Target, an RNA polymerase sigma factor 70 region 4 type 2 domain-containing protein from Eubacteriales: MIRNSAKVFADIELREVIYSALQQLKTEYQIILLKYYYQEKLIREIASEEGIPESTVKTKLKRGREKLKEILIKECVIDENEL

Starting antibody Fv: VH: QVQLPESGPRLVKPSETLSLTCSVSGESVSRRYTYWTWIRQHPGKGLEWIGNIGSDGNTYYSPSLKTRLTISIDTSKNQFYLRLNSATAADTAVYYCARLRPVWDRGLLFLSAMGVWGQGTTVTVSS VL: DIVMTQSPLSLPVTPGEPASISCRSSQSLLNRIGRSYLDWYLQKPGQSPQLLIYLVSNRASGVPDRFSGSGSGTYFTLKISRVEAEDVGVYYCMQSFDFPYTFGQGTKVEIK

The site centres on a hydrophobic patch formed by target L14, V17, I18, L68 and L72 in helices and V77 and I78 in a loop. It also includes the N-terminal segment, R15, Y37, Y38 and an acidic tail ending at L83. Numbering is sequential along each chain; binder residues are marked heavy-chain or light-chain, and unmarked residues belong to the target. All structures and binding effects described here are computed, and none is measured. Each round edits the reference, the best design so far.

Round 1 makes heavy-chain Y60→N in CDR-H2, where the tyrosine rests against A6. The edited binder should bind about as avidly as the reference, which stays unchanged. Asparagine makes no lasting target contact, suggesting that this packing contributes little.

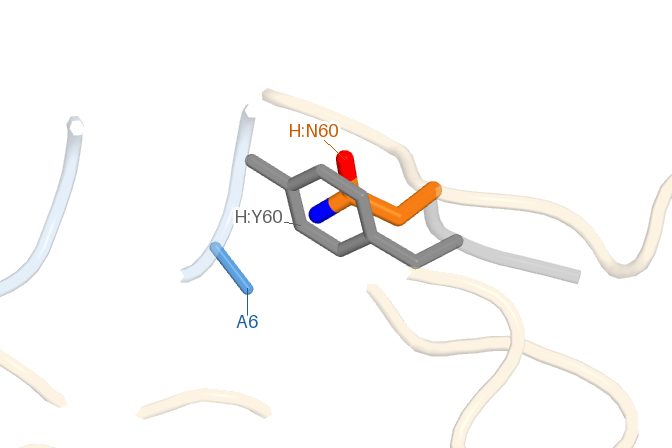
Heavy-chain Y60→N beside A6, with the old side chain gray, the new one orange and target residues blue. Here and below, any dashes link polar atoms that lie close in one sampled model; the text follows the consensus of the predictions, so the two can differ.

Round 2 makes heavy-chain L108→S in CDR-H3, where the leucine lies against I18 and Y37. In terms of binding, the edit presumably makes the binder superior to the reference, and it is carried forward. Serine only grazes I18, so the contacts do not explain the gain.

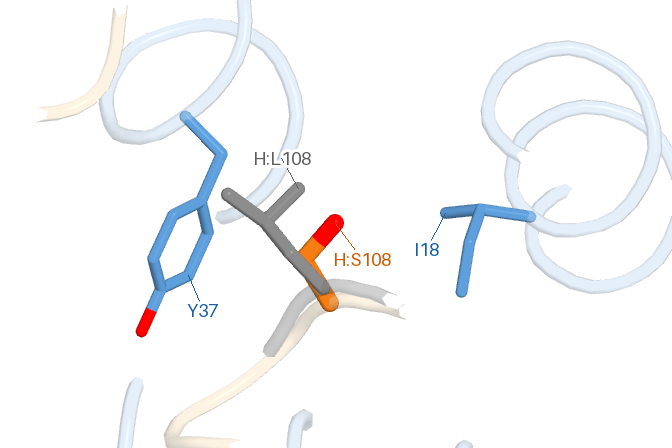
Heavy-chain L108→S with I18 and Y37.

Round 3 makes light-chain F97→V in CDR-L3, where the phenylalanine meets R3 through packing and a backbone hydrogen bond. Carrying this edit, the binder is predicted to bind like the reference, which stands. Valine gives up R3 and just brushes S5 and K7, so the ring appears dispensable.

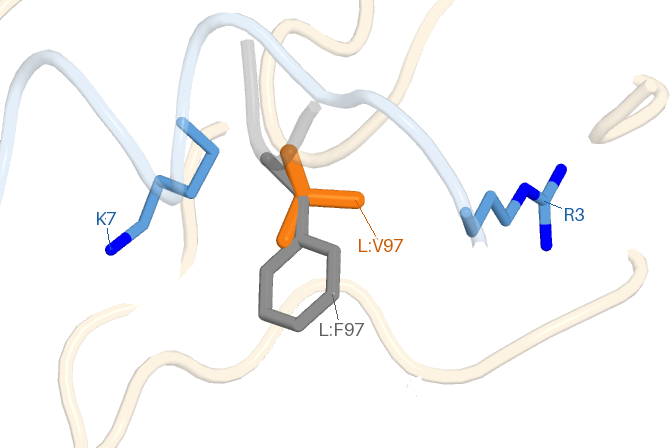
Light-chain F97→V with R3 and K7.

Round 4 makes heavy-chain L111→W in CDR-H3, where the leucine's backbone hydrogen-bonds to K7. This binder should bind more avidly than the reference and replaces it. Tryptophan packs against A10 and L14 and hydrogen-bonds to the A10 backbone. The indole probably helps by combining a broad nonpolar face with a hydrogen-bond donor.

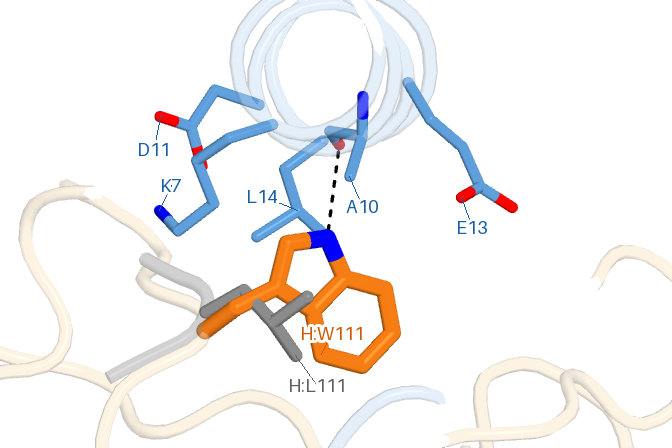
Heavy-chain L111→W with K7, A10 and L14.

Round 5 makes heavy-chain F110→Y in CDR-H3, at a ring that only skims L14. The edit presumably leaves binding on par with the reference and is not kept. Tyrosine touches L14 just as lightly, and its hydroxyl apparently finds no target partner.

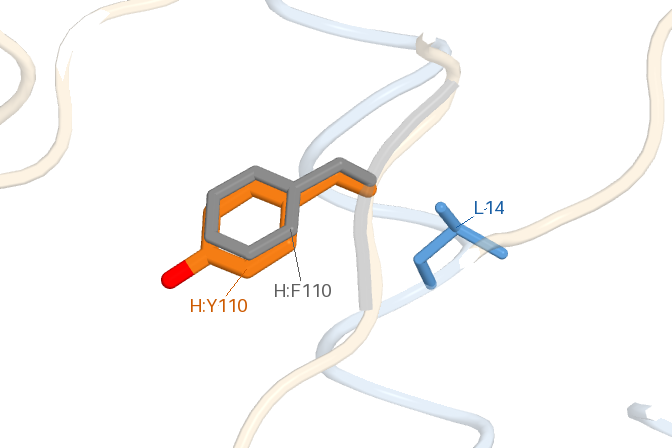
Heavy-chain F110→Y with L14.

Round 6 makes heavy-chain W104→F in CDR-H3, where the tryptophan sits among R65, L68, K69, L72 and I78. Carrying this edit, the binder is predicted to bind worse, and the reference stands. Phenylalanine loses L72 and the pose shifts: heavy-chain L109 leaves L14 and L72, and heavy-chain W111 loses its hydrogen bond. In this loop context the smaller ring seems to seat poorly, and new contacts with E13 do not compensate.

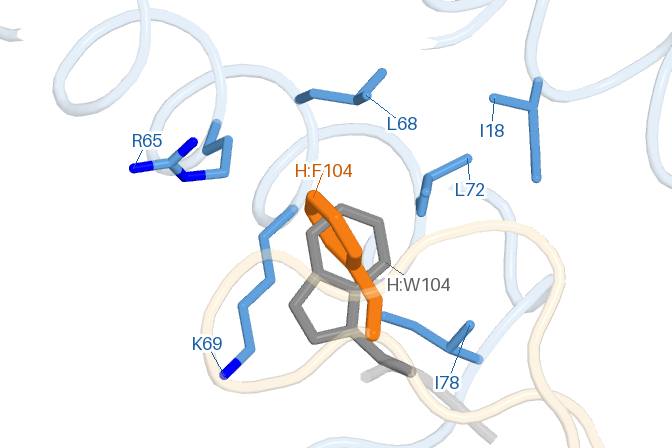
Heavy-chain W104→F with R65, L68, K69, L72 and I78.

Round 7 makes heavy-chain L109→P in CDR-H3, where the leucine nestles against L14, I18 and L72. This binder should bind far less avidly than the reference and is dropped. Proline keeps I18 and L72 but loses L14, the pose moves, and heavy-chain W111 parts from A10. Its short reach and constrained backbone likely distort the loop's fit to the patch.

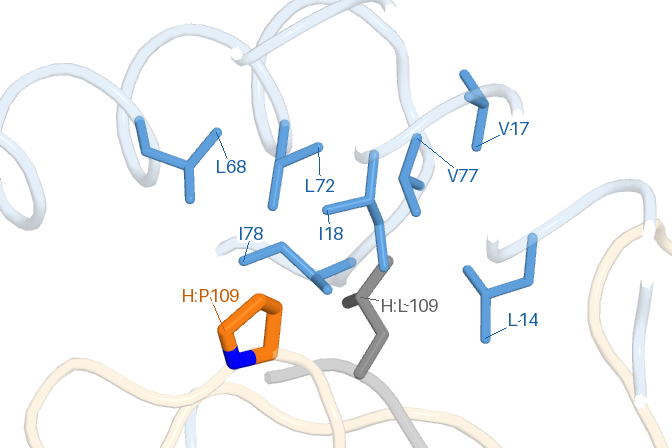
Heavy-chain L109→P with L14, I18, L72 and their neighbours.

Round 8 combines heavy-chain W104→V and heavy-chain F110→Y; the tryptophan contacts R65, L68, K69, L72 and I78, while the phenylalanine grazes L14. The pair presumably makes binding inferior to the reference and is set aside. Valine reaches only L72 and I78, and tyrosine still grazes L14. Because the tyrosine edit alone is neutral in round 5, valine's reduced coverage is the likelier cause.

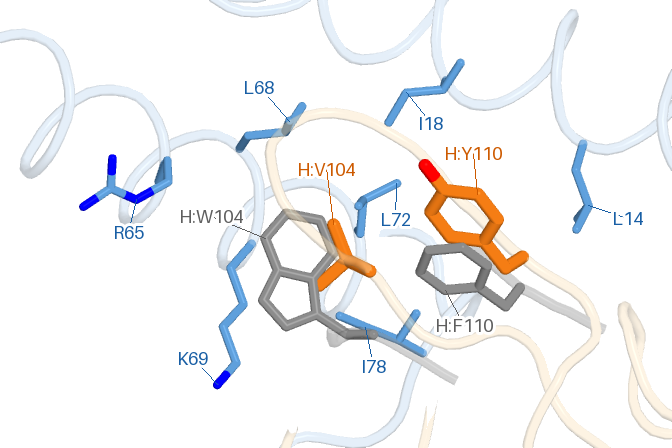
Heavy-chain W104→V and heavy-chain F110→Y with L14, R65, L68, K69, L72 and I78.

Round 9 makes light-chain S61→G in CDR-L2, where the serine hydrogen-bonds to the L83 backbone. With this edit, the binder is expected to bind like the reference, which is retained. Glycine hardly reaches L83, suggesting that bonds to this possibly mobile chain end are worth little.

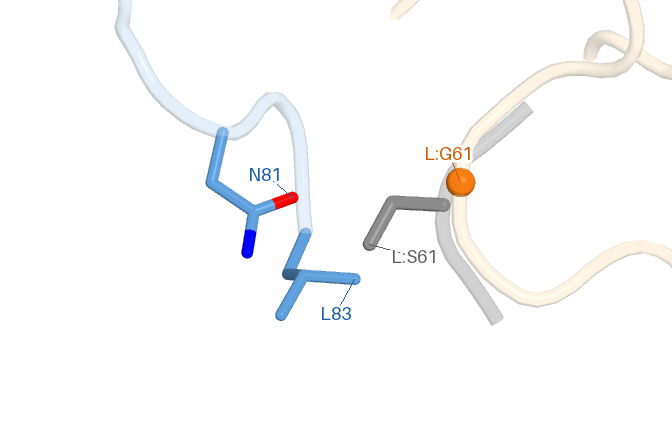
Light-chain S61→G with N81 and L83.

Round 10 combines heavy-chain R101→E and heavy-chain L109→P in CDR-H3. The arginine forms salt bridges with D79 and E82 and hydrogen-bonds to the C76 and V77 backbones; the leucine contacts L14, I18 and L72. This binder should bind far less avidly than the reference and is discarded. It cannot be placed reliably on the target, so its contacts are unknown. Glutamate plausibly repels the acidic tail, but proline alone is already very damaging, and the charge reversal's share is unresolved.

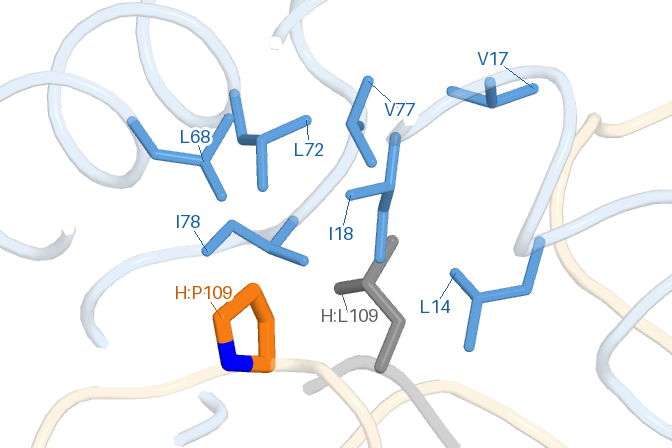
Heavy-chain L109→P with L14, I18, L72 and surrounding residues.

Round 11 makes light-chain F97→Y, at the residue that leans on R3 and bonds to it through the backbone. Binding is presumably on par with the reference, which stays. Tyrosine preserves both interactions, and its hydroxyl seems to add nothing.

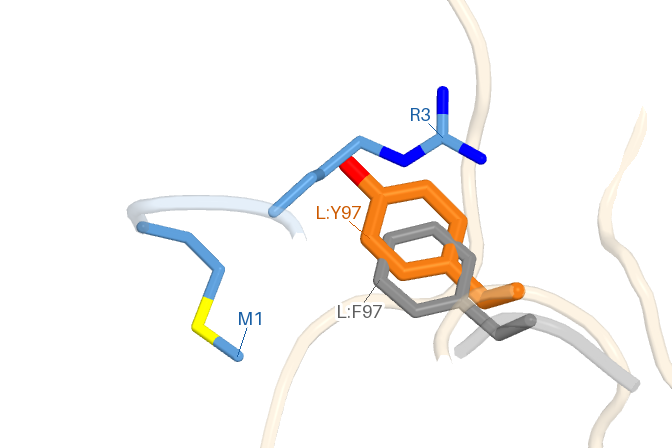
Light-chain F97→Y with M1 and R3.

Round 12 combines heavy-chain W104→F and heavy-chain R106→G in CDR-H3. The tryptophan lies among R65, L68, K69, L72 and I78, while the arginine only brushes Y37 and R65. Carrying both edits, the binder is predicted to bind better and becomes the reference. Phenylalanine trades R65 for I18 and keeps the rest, while glycine's contacts remain faint. Heavy-chain S108 gains a hydrogen bond to Y38, heavy-chain L109 reaches V17, and heavy-chain R99 pairs with D79. Since the phenylalanine edit alone is unfavorable in round 6, glycine probably lets the loop settle around the smaller ring.

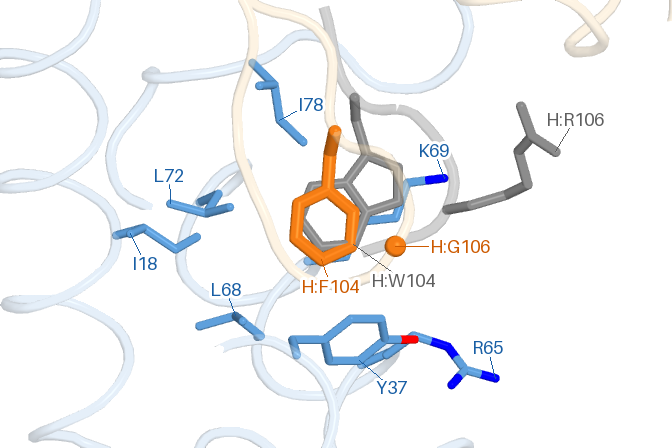
Heavy-chain W104→F and heavy-chain R106→G with I18, Y37, R65, L68, K69, L72 and I78.

Round 13 combines heavy-chain W111→V and light-chain F99→L. The tryptophan covers A10 and L14 and bonds to the A10 backbone; the CDR-L3 phenylalanine contacts N4, A6 and K7. This binder should bind far less avidly than the reference and is not kept. Valine offers only a backbone hydrogen bond to K7, and both the new leucine and light-chain Y101 lose K7. Thinner packing along this helix is the likely cause, although neither edit is isolated.

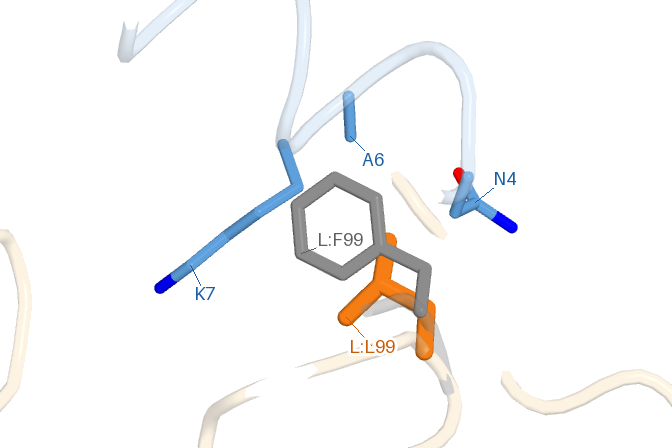
Light-chain F99→L with N4, A6 and K7.

Round 14 makes light-chain R32→E in CDR-L1, where the arginine lies near the likewise positive R15. The edit presumably makes binding superior to the reference and is carried forward. Glutamate forms a salt bridge with R15, probably turning repulsion into attraction.

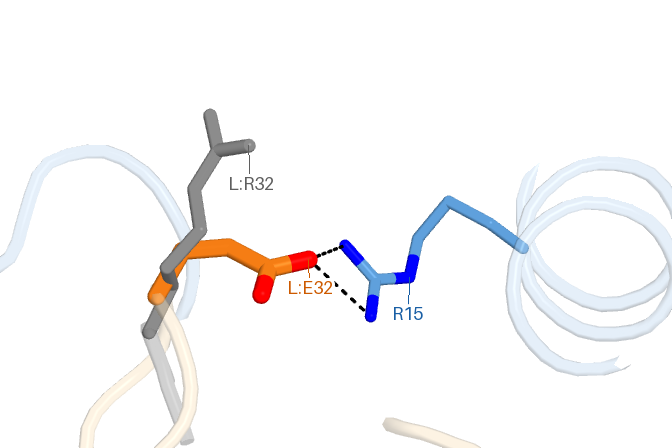
Light-chain R32→E with R15.

Round 15 makes heavy-chain M114→L, at a CDR-H3 position without persistent target contact. Carrying this edit, the binder is expected to bind like the reference, which stands. Leucine does not engage the target either, which likely explains the indifference.

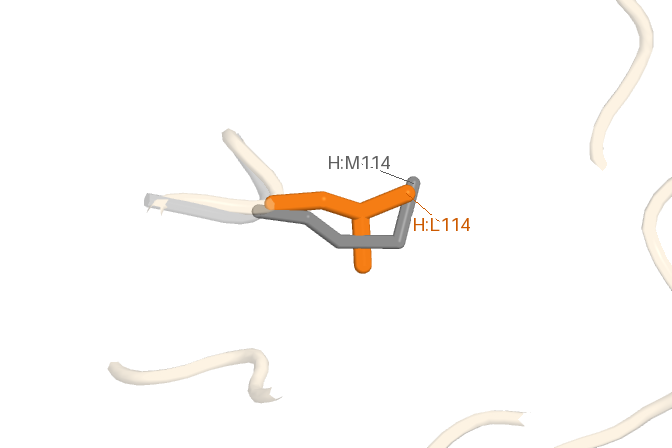
Heavy-chain M114→L, with no target residue near enough to draw.

Round 16 makes heavy-chain R101→Y, where the arginine now pairs with D79 and hydrogen-bonds to the V77 backbone. This binder should bind less avidly than the reference and is dropped. Tyrosine instead packs against E82 and bonds to its backbone, while heavy-chain F104 loses I78. A neutral ring apparently cannot replace a positive charge beside the acidic tail.

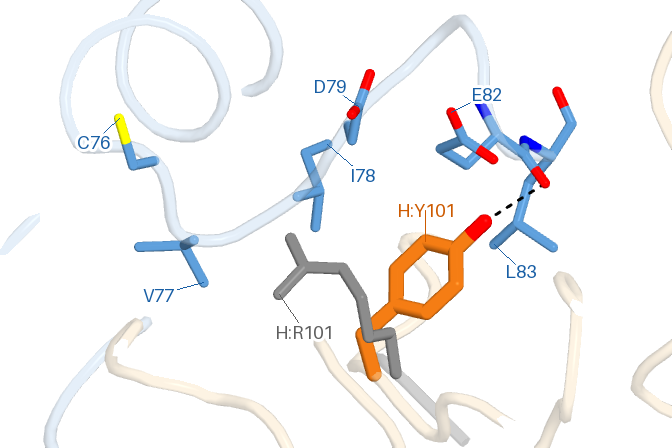
Heavy-chain R101→Y with V77, I78, D79 and E82.

Round 17 makes heavy-chain G106→T, where the glycine lightly touches Y37. The edit presumably makes binding far inferior to the reference and is rejected. Threonine gains a backbone hydrogen bond to Y37 and packs against R65, but the pose shifts. Heavy-chain G107 and heavy-chain S108 lose their bonds to Y38, and heavy-chain L109 leaves L14. A β-branched residue probably hinders the loop shape that glycine allows.

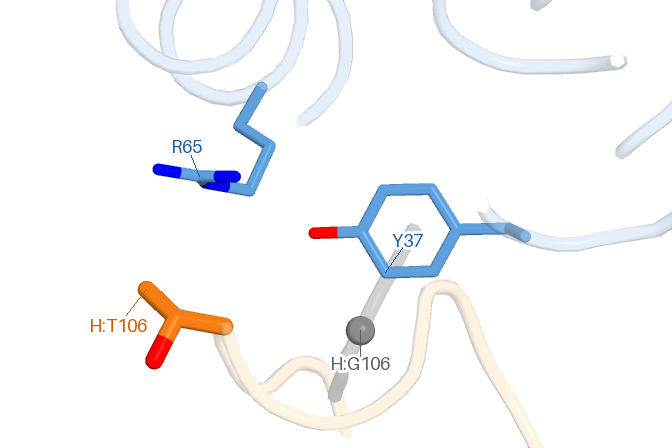
Heavy-chain G106→T with Y37 and R65.

The best design overall is the reference from round 14: VH: QVQLPESGPRLVKPSETLSLTCSVSGESVSRRYTYWTWIRQHPGKGLEWIGNIGSDGNTYYSPSLKTRLTISIDTSKNQFYLRLNSATAADTAVYYCARLRPVFDGGSLFWSAMGVWGQGTTVTVSS VL: DIVMTQSPLSLPVTPGEPASISCRSSQSLLNEIGRSYLDWYLQKPGQSPQLLIYLVSNRASGVPDRFSGSGSGTYFTLKISRVEAEDVGVYYCMQSFDFPYTFGQGTKVEIK

It carries heavy-chain W104→F, R106→G, L108→S and L111→W, together with light-chain R32→E. It is predicted to bind far better than the starting design, and its interface is modelled with confidence.

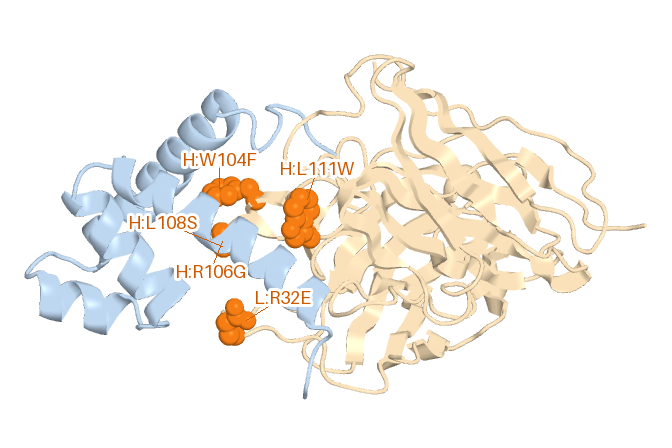
The whole final complex, with the target pale blue, the binder pale orange and side chains that differ from the start as orange spheres.

The predictions favor a CDR-H3 that covers the hydrophobic patch with leucine at heavy-chain 109, tryptophan at heavy-chain 111 and an aromatic ring at heavy-chain 104, where phenylalanine is preferred only alongside glycine at heavy-chain 106. Small, polar serine is preferred to leucine at heavy-chain 108. Around the patch, they favor complementary charges: arginine at heavy-chain 101 facing D79, and glutamate at light-chain 32 facing R15.

They disfavor proline at heavy-chain 109, threonine at heavy-chain 106, loss of the positive charge at heavy-chain 101, shrinking heavy-chain 111 and light-chain 99 together, and probably valine at heavy-chain 104. The edits tried at heavy-chain 60, 110 and 114 and light-chain 61 and 97 matter little on their own. Every edit that shifts the pose lowers predicted binding despite creating new contacts, so preserving the fit of CDR-H3 appears to count for more than adding interactions.